# Designing a nanobody against YhbY

The target was YhbY from Bacillota, an RNA-binding protein involved in ribosome assembly. Its site consisted mainly of a short strand, the loop after it and one face of the following helix.

Target sequence: MINSKQRAWLRSQANPLDSLFQIGKGEMSDQLVRSLDEILSTHELLKINVLKTAEQTPAELARQLAESADADVVQVIGRRIVLYRHSEKLAKAGKAIQLP

Starting nanobody: EVQLVESGGGVVQPGRSLRLSCAASGFTFSDAYMHWVRQAPGKGLEWIGNILILGTTFYNPSLKSLVTISRDDSTNTLYLQMNSLRAEDTAIYYCARALVLNLEDPLPALDSWGKGTLVTVSS

The predicted pose of the binder on its target:
Amino acid sequence: MINSKQRAWLRSQANPLDSLFQIGKGEMSDQLVRSLDEILSTHELLKINVLKTAEQTPAELARQLAESADADVVQVIGRRIVLYRHSEKLAKAGKAIQLP
Amino acid sequence: EVQLVESGGGVVQPGRSLRLSCAASGFTFSDAYMHWVRQAPGKGLEWIGNILILGTTFYNPSLKSLVTISRDDSTNTLYLQMNSLRAEDTAIYYCARALVLNLEDPLPALDSWGKGTLVTVSS
């Protein structure tokens, strides 16, 4: 679990990122969890766009996604969620994010 | 410039199999979510499925038993294997790229399209 210093730093790193993942209804399904897990394996810092069709608030969805993917919530602003999860795959390749 | 070029279409008898190819250039293929979409004559677009960066695939439930999507990042090529083809599978088949994944409504996320390859299933 990241500390407050690391979270603040990750927020600054997330600002220029484009969203790589969109969620409409926001129902937690095996397909959603599998896709999130794969994306976090290749992108430790992930920006998600929550479409207006979602029944859940972005904050509620952020908690569910982070719990399901064993990730940290870095930020929820408007309809955007930023998640962080360490990737052993990227770490072995020397490409993992270096947390302060 | 992003280019997607489908090939492998043509006339095929019912019950046969066919593999379509899509050659990609102008972007880092290994960083993209790749999709197949088809459009039968006089019909709307029908999403077939996709393949993610590490090879995880998702399929339209109505087509899941009939199709297999694969990718070869060393040759920048996307494949669609179709089995037990029927007349209703006659369509233009498109290769498409997404930089943003939306499994619930994938078509609006497709930002680059090939010109398509025609598959005609006829005896």

All structures and changes in binding described here were predicted by computation, and none was checked by measurement. Residues are numbered sequentially along each chain, without an antibody numbering scheme.

In the starting model, the binder's CDR2 lay against the target helix, with several hydrogen bonds converging on target E38. The binder's CDR3 ran along the strand around target F21 and Q22 and reached the loop at target G24 and K25. All mutations were in the binder, and each variant was built on the current lead, the best design up to that point.

1. The first variant changed T to V at position 57 in CDR2, where threonine had only grazed target R34. The predicted outcome was essentially no change in affinity, and the starting design remained the lead. Valine made no lasting target contact, although the backbone of binder G55 gained a hydrogen bond to target E38. The side chain at 57 probably contributed little.

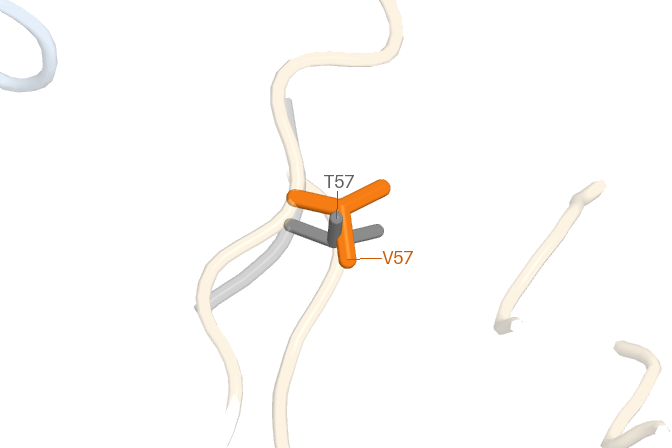
T to V at position 57, with no target residue near enough to draw; close-ups show the old side chain in gray, the new one in orange and target residues in blue. These views use one predicted model apiece and draw its polar contacts as dashes; the text goes by what most predictions agree on, which may be fewer bonds.

2. E to D at position 104 shortened a CDR3 side chain that had rested against target G24 and K25 and hydrogen-bonded to the K25 backbone. Versus the current lead, the variant was predicted to bind about equally well, and it was not kept. Aspartate retained the packing and bonded to the backbone of target G24, K25 and G26. Either acid apparently suited the loop in this setting.

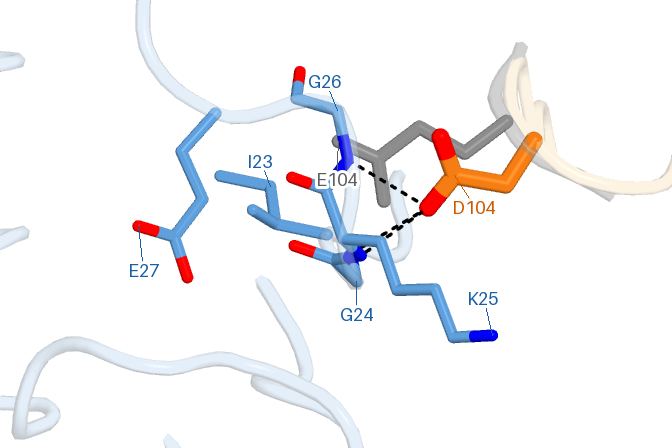
E to D at position 104, beside target I23 through E27.

3. This variant combined F to Y at position 58 in CDR2 with L to P at position 103 in CDR3. Phenylalanine had touched Q31, R34 and S35 of the target helix, and leucine only Q31. The pair probably improved binding, according to the prediction, and became the current lead. Tyrosine stayed against target Q31 and R34, while proline reached target F21, Q31, L32 and S35. Binder E104 added contact with target L32 and a bond to the E27 backbone, and binder T56 lost its backbone bond to target E38. Proline may have stiffened CDR3 while filling the space between strand and helix, but neither mutation was tested alone.

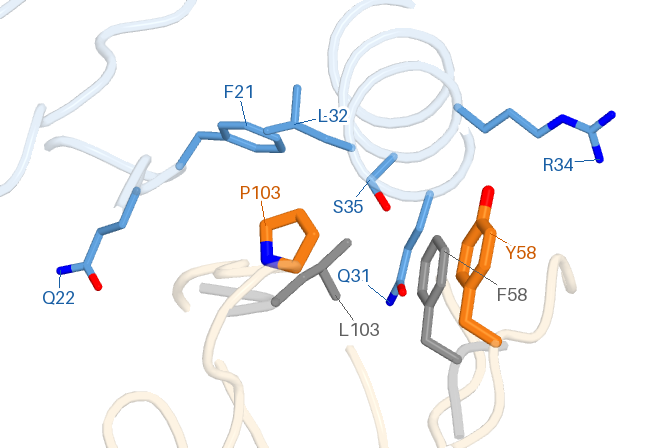
F to Y at position 58 and L to P at position 103, with target F21, Q22, Q31, L32, R34 and S35.

4. L to Y at position 54 was paired with Y to D at position 58, both in CDR2. L54 had lain against target E38, T42 and K89, with a bond from its backbone to E38, and Y58 had covered target Q31 and R34. The predicted outcome was a large loss of affinity, and the pair was dropped. The binder could not be placed reliably, leaving its new contacts unknown. Crowding at 54 or loss of the aromatic surface at 58 could each have been responsible.

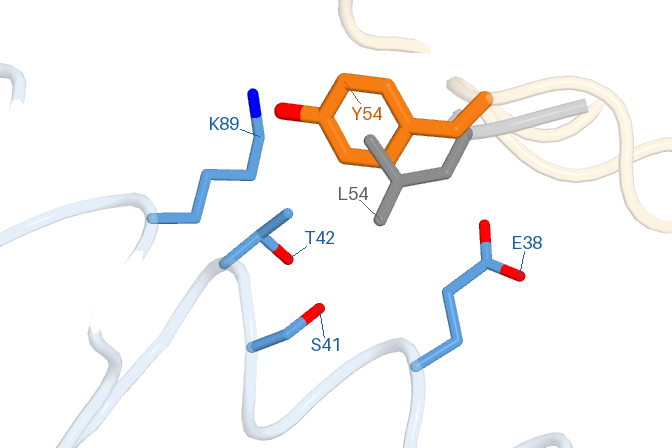
L to Y at position 54, overlaid on the lead's pose, with target E38, S41, T42 and K89.

5. E to D at position 104 was tried again, now alongside binder Y58 and P103. Here glutamate had bonded to the target backbone from G24 through E27 and touched G24 and L32. Versus the current lead, the variant was predicted to bind worse, so glutamate stayed. Aspartate engaged only target G24 and K25. Being one carbon shorter, it probably could not match the wider reach that glutamate had acquired, which would explain why a previously neutral mutation now carried a cost.

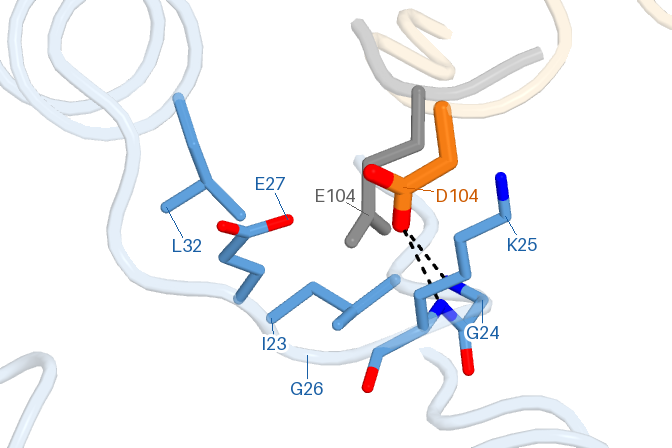
E to D at position 104, with target I23 through E27 and L32.

6. L to N at position 52 replaced a CDR2 leucine that had sat against S35 and E38 of the target helix. The prediction was that this probably impaired binding severely, and the lead was unchanged. No dependable model of the complex emerged. Asparagine is close to leucine in size but polar, so burying its amide without suitable partners may have been costly.

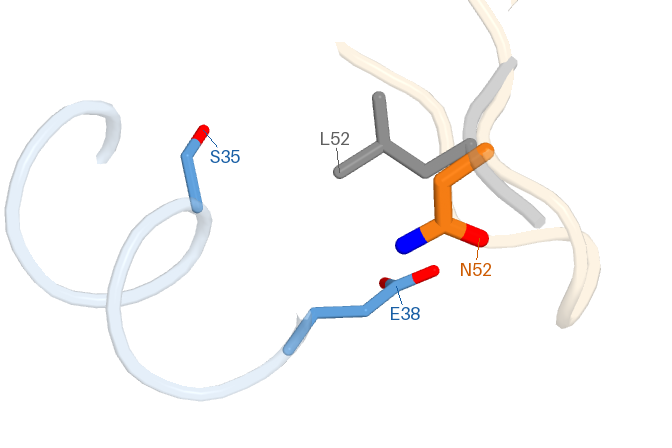
L to N at position 52, overlaid on the lead's pose, with target S35 and E38.

7. L to Q at position 52 put a longer amide where leucine had met target S35 and E38. The predicted outcome was again a large loss of affinity, and leucine was retained. The binding arrangement was uncertain here too. Extra length did not rescue a polar side chain, suggesting that the position needed nonpolar packing even though its target neighbours were polar.

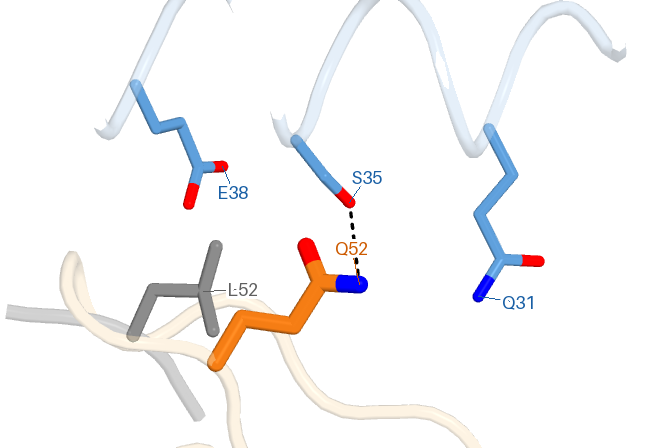
L to Q at position 52, with target Q31, S35 and E38.

8. Two CDR3 mutations came together, N to T at position 102 and D to G at position 105. Asparagine had touched and hydrogen-bonded to target Q22, while aspartate had no consistent target contact. Versus the current lead, the pair was predicted to bind far worse and was discarded. No trustworthy pose was found. Threonine might have disturbed the fit along the strand, or glycine might have loosened CDR3, but the effects could not be separated.

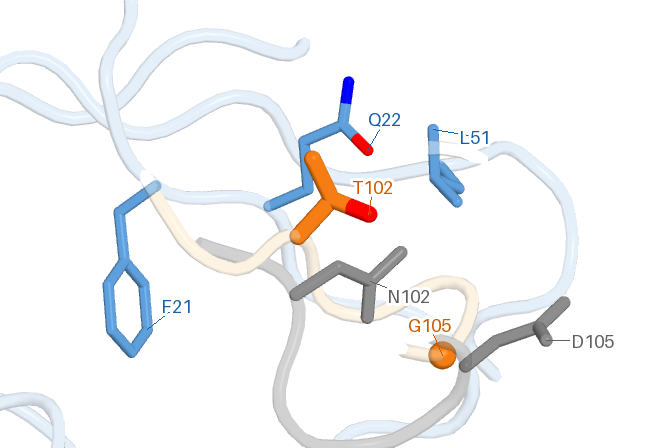
N to T at position 102 and D to G at position 105, overlaid on the lead's pose, with target F21, Q22 and L51.

9. L to Y at position 101 altered a CDR3 residue whose backbone had paired with that of target L20 and Q22, and whose side chain had met target F21 and S35. By the prediction, this probably impaired binding, and it was not carried forward. The new contacts could not be assigned with confidence. A larger, rigid ring may have fitted poorly between strand and helix and strained the backbone pairing.

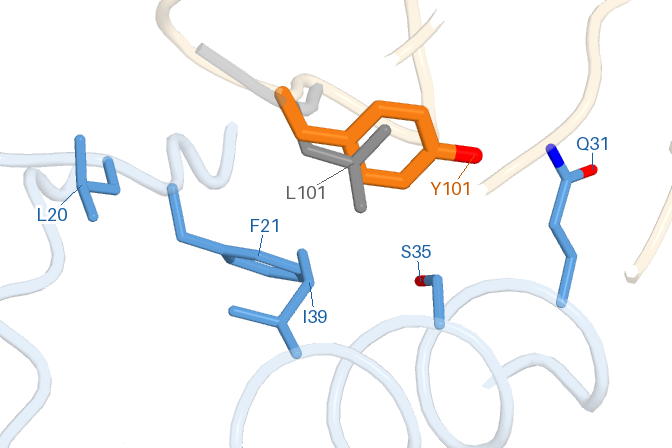
L to Y at position 101, with target L20, F21, Q31, S35 and I39.

10. E to K at position 104 reversed the charge of the side chain that had held the target loop from G24 to E27. The predicted outcome was a large loss of affinity, so the lead stood. The model settled on no reliable arrangement. A carboxylate can accept hydrogen bonds from backbone NH groups and lysine cannot, which plausibly explains why lysine fared worse than aspartate.

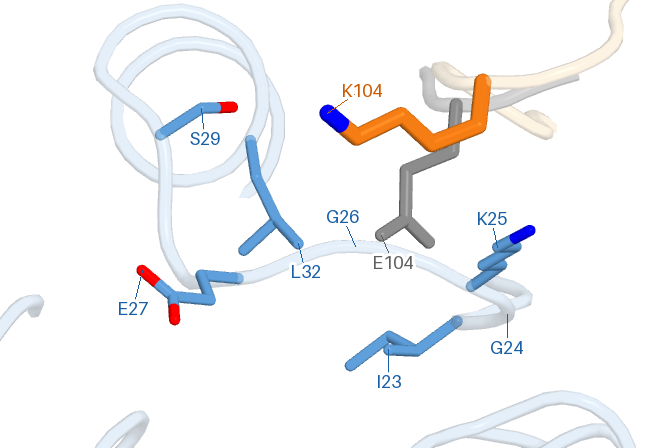
E to K at position 104, with target I23 through E27, S29 and L32.

11. L to H at position 54 introduced a polar ring where leucine had contacted target E38, T42 and K89. Versus the current lead, the variant was predicted to bind far worse and was set aside. Its placement on the target was unresolved. Histidine probably could not reproduce leucine's nonpolar fit, and may have unsettled the CDR2 backbone around target E38.

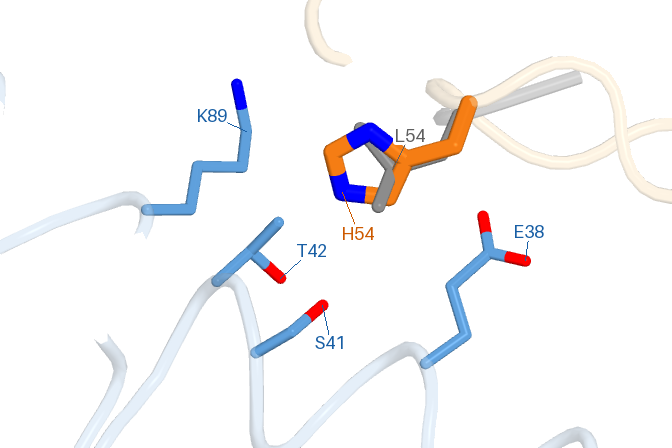
L to H at position 54, overlaid on the lead's pose, with target E38, S41, T42 and K89.

12. L to F at position 52 enlarged the nonpolar side chain facing target S35 and E38. The computation indicated that this probably weakened binding, and leucine stayed. Phenylalanine touched the same two residues, so the contacts did not explain the loss. Since the amides had fared worse still, the position seemed to need nonpolar character first and leucine's shape second.

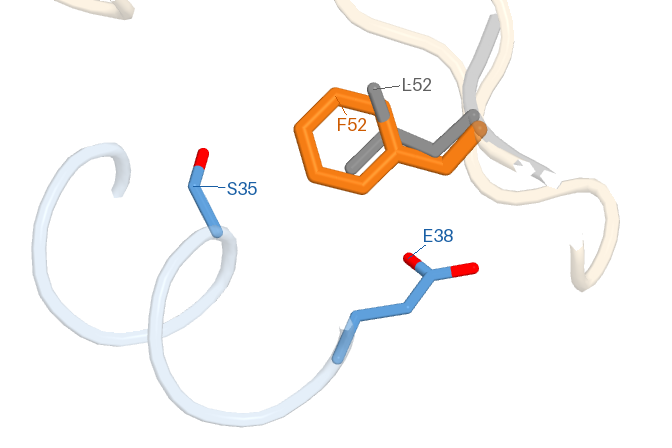
L to F at position 52, with target S35 and E38.

13. L to F at position 54 was combined with Y to W at position 58. Leucine had contacted target E38, T42 and K89, and tyrosine target Q31 and R34. The predicted outcome was a loss of affinity, and neither mutation was kept. Both new residues preserved those contacts, including the backbone bond to target E38, so no missing interaction accounted for the result. Added bulk at either position may have worsened the fit.

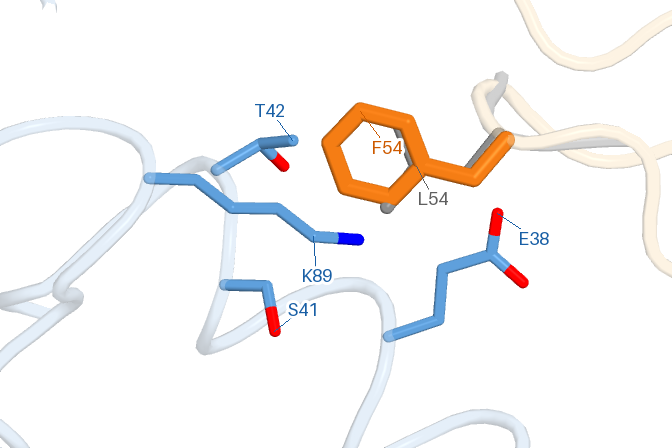
L to F at position 54, with target E38, S41, T42 and K89.

14. L to D at position 54 placed an acid where leucine had lain against target E38, T42 and K89. In the prediction it probably impaired binding greatly, and the lead was retained. No credible pose resulted. As with histidine, nonpolar packing was probably lost, and repulsion from target E38 may have outweighed any attraction to K89.

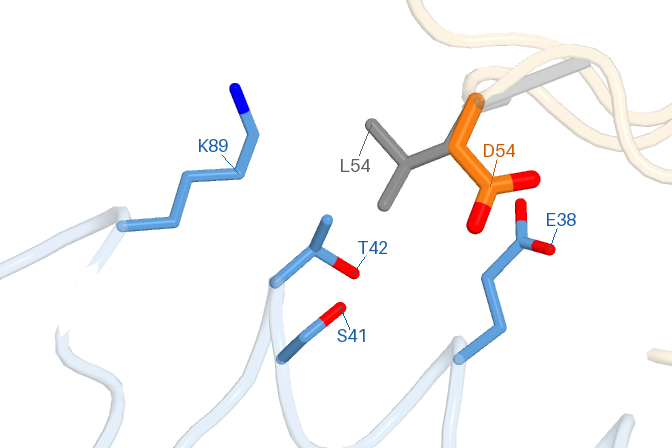
L to D at position 54, overlaid on the lead's pose, with target E38, S41, T42 and K89.

15. A to G at position 98 removed a methyl group from a CDR3 residue with no persistent target contact. The predicted outcome was a gain of affinity, and this variant became the current lead. Glycine made no steady contact either, but the binder shifted on the target. Binder Y33 now met target F21 and S35 and bonded to the S35 backbone. Binder L54 left target T42 and K89, and binder V100 left target L20. The benefit was probably indirect, with glycine's backbone freedom letting the loops settle differently.

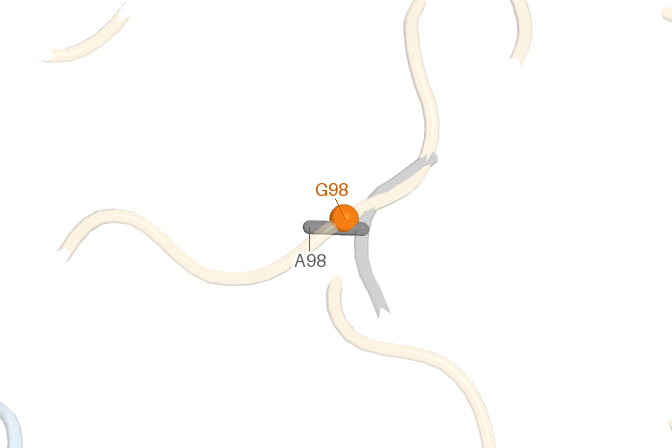
A to G at position 98, with the previous binder overlaid on the new pose and no target residue near enough to draw.

16. Y to L at position 33 in CDR1 was combined with L to I at position 54 in CDR2. Tyrosine had touched target F21 and S35 and bonded to the S35 backbone, while leucine had kept its packing and backbone bond with target E38. Versus the current lead, the pair was predicted to bind far worse and was dropped. The complex could not be modelled confidently. Either the lost ring or isoleucine's branching next to the backbone might have been the cause, and this variant alone could not distinguish them.

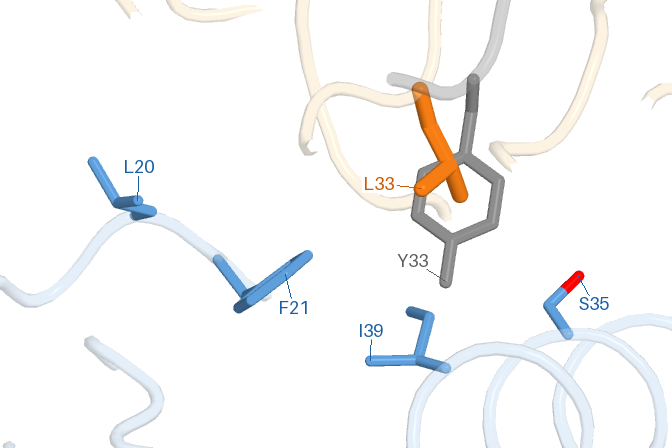
Y to L at position 33, with target L20, F21, S35 and I39.

17. Y to L at position 33 was then made alone, replacing the ring that had met target F21 and S35. By the prediction, it probably improved binding greatly, and it became the current lead. Leucine kept only the contact with target F21. However, binder L101 gained a backbone bond with target Q22 and contact with I39, and binder N102 reached target I23. The smaller side chain may have let CDR3 sit closer to the strand. The result also pointed to isoleucine at 54 as the cause of the preceding loss, since nothing else distinguished the two variants.

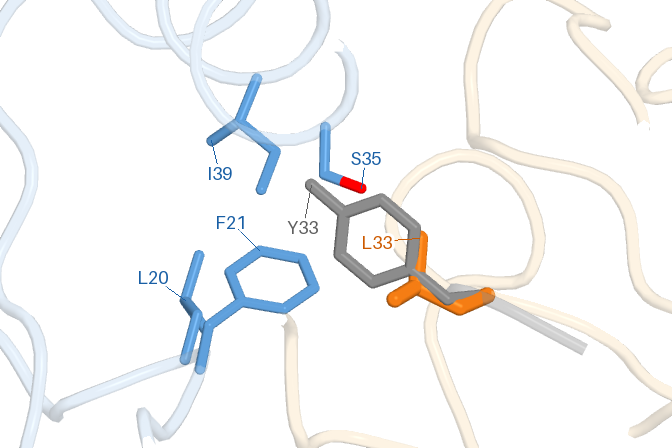
Y to L at position 33 as a single mutation, with target L20, F21, S35 and I39.

Variant 17 was the best design overall and was predicted to bind far better than the start. It carried Y to L at position 33, F to Y at position 58, A to G at position 98 and L to P at position 103.

Final nanobody: EVQLVESGGGVVQPGRSLRLSCAASGFTFSDALMHWVRQAPGKGLEWIGNILILGTTYYNPSLKSLVTISRDDSTNTLYLQMNSLRAEDTAIYYCARGLVLNPEDPLPALDSWGKGTLVTVSS

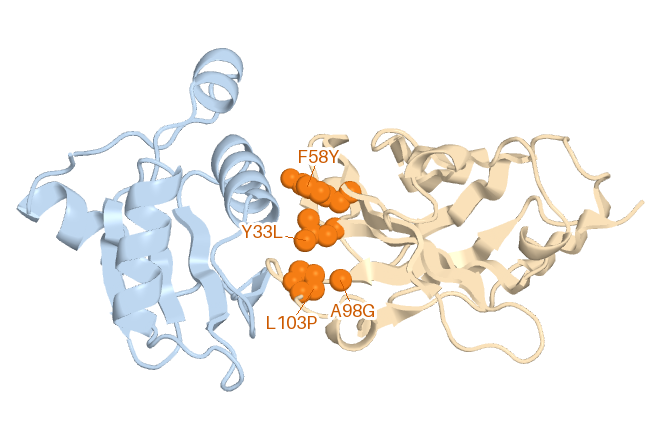
The final complex, with the target in pale blue, the binder in pale orange and side chains that differ from the start as orange spheres.

Along the target strand, the predictions favored backbone pairing supported by aliphatic side chains. In the final model, binder L99 and L101 paired with the backbone of target Q22, and L101 lay among target F21, I23, L32 and I39. Binder N102 bonded to the backbone of target G24, while in CDR1, L33 touched target F21 and D31 bonded to target H43. Leucine was preferred to tyrosine at both 33 and 101, and glycine to alanine at 98.

On the helix, they favored a CDR2 that held target E38 through hydrogen bonds from binder I53, L54 and T56, with leucine at both 52 and 54. Binder Y58 ended up touching target Q31 and bonding to D30. It was favored only as a pair with P103, which had no steady target contact in the final model. At the target loop, glutamate was the preferred residue at binder position 104, although it finally retained only contact with target K25.

The changes to avoid, on these predictions, were polar or aromatic replacements at 52, histidine, aspartate or even isoleucine at 54, and lysine at 104. Bulkier rings at 54 and 58 together, and the joint replacement of binder N102 and D105, were also disfavored.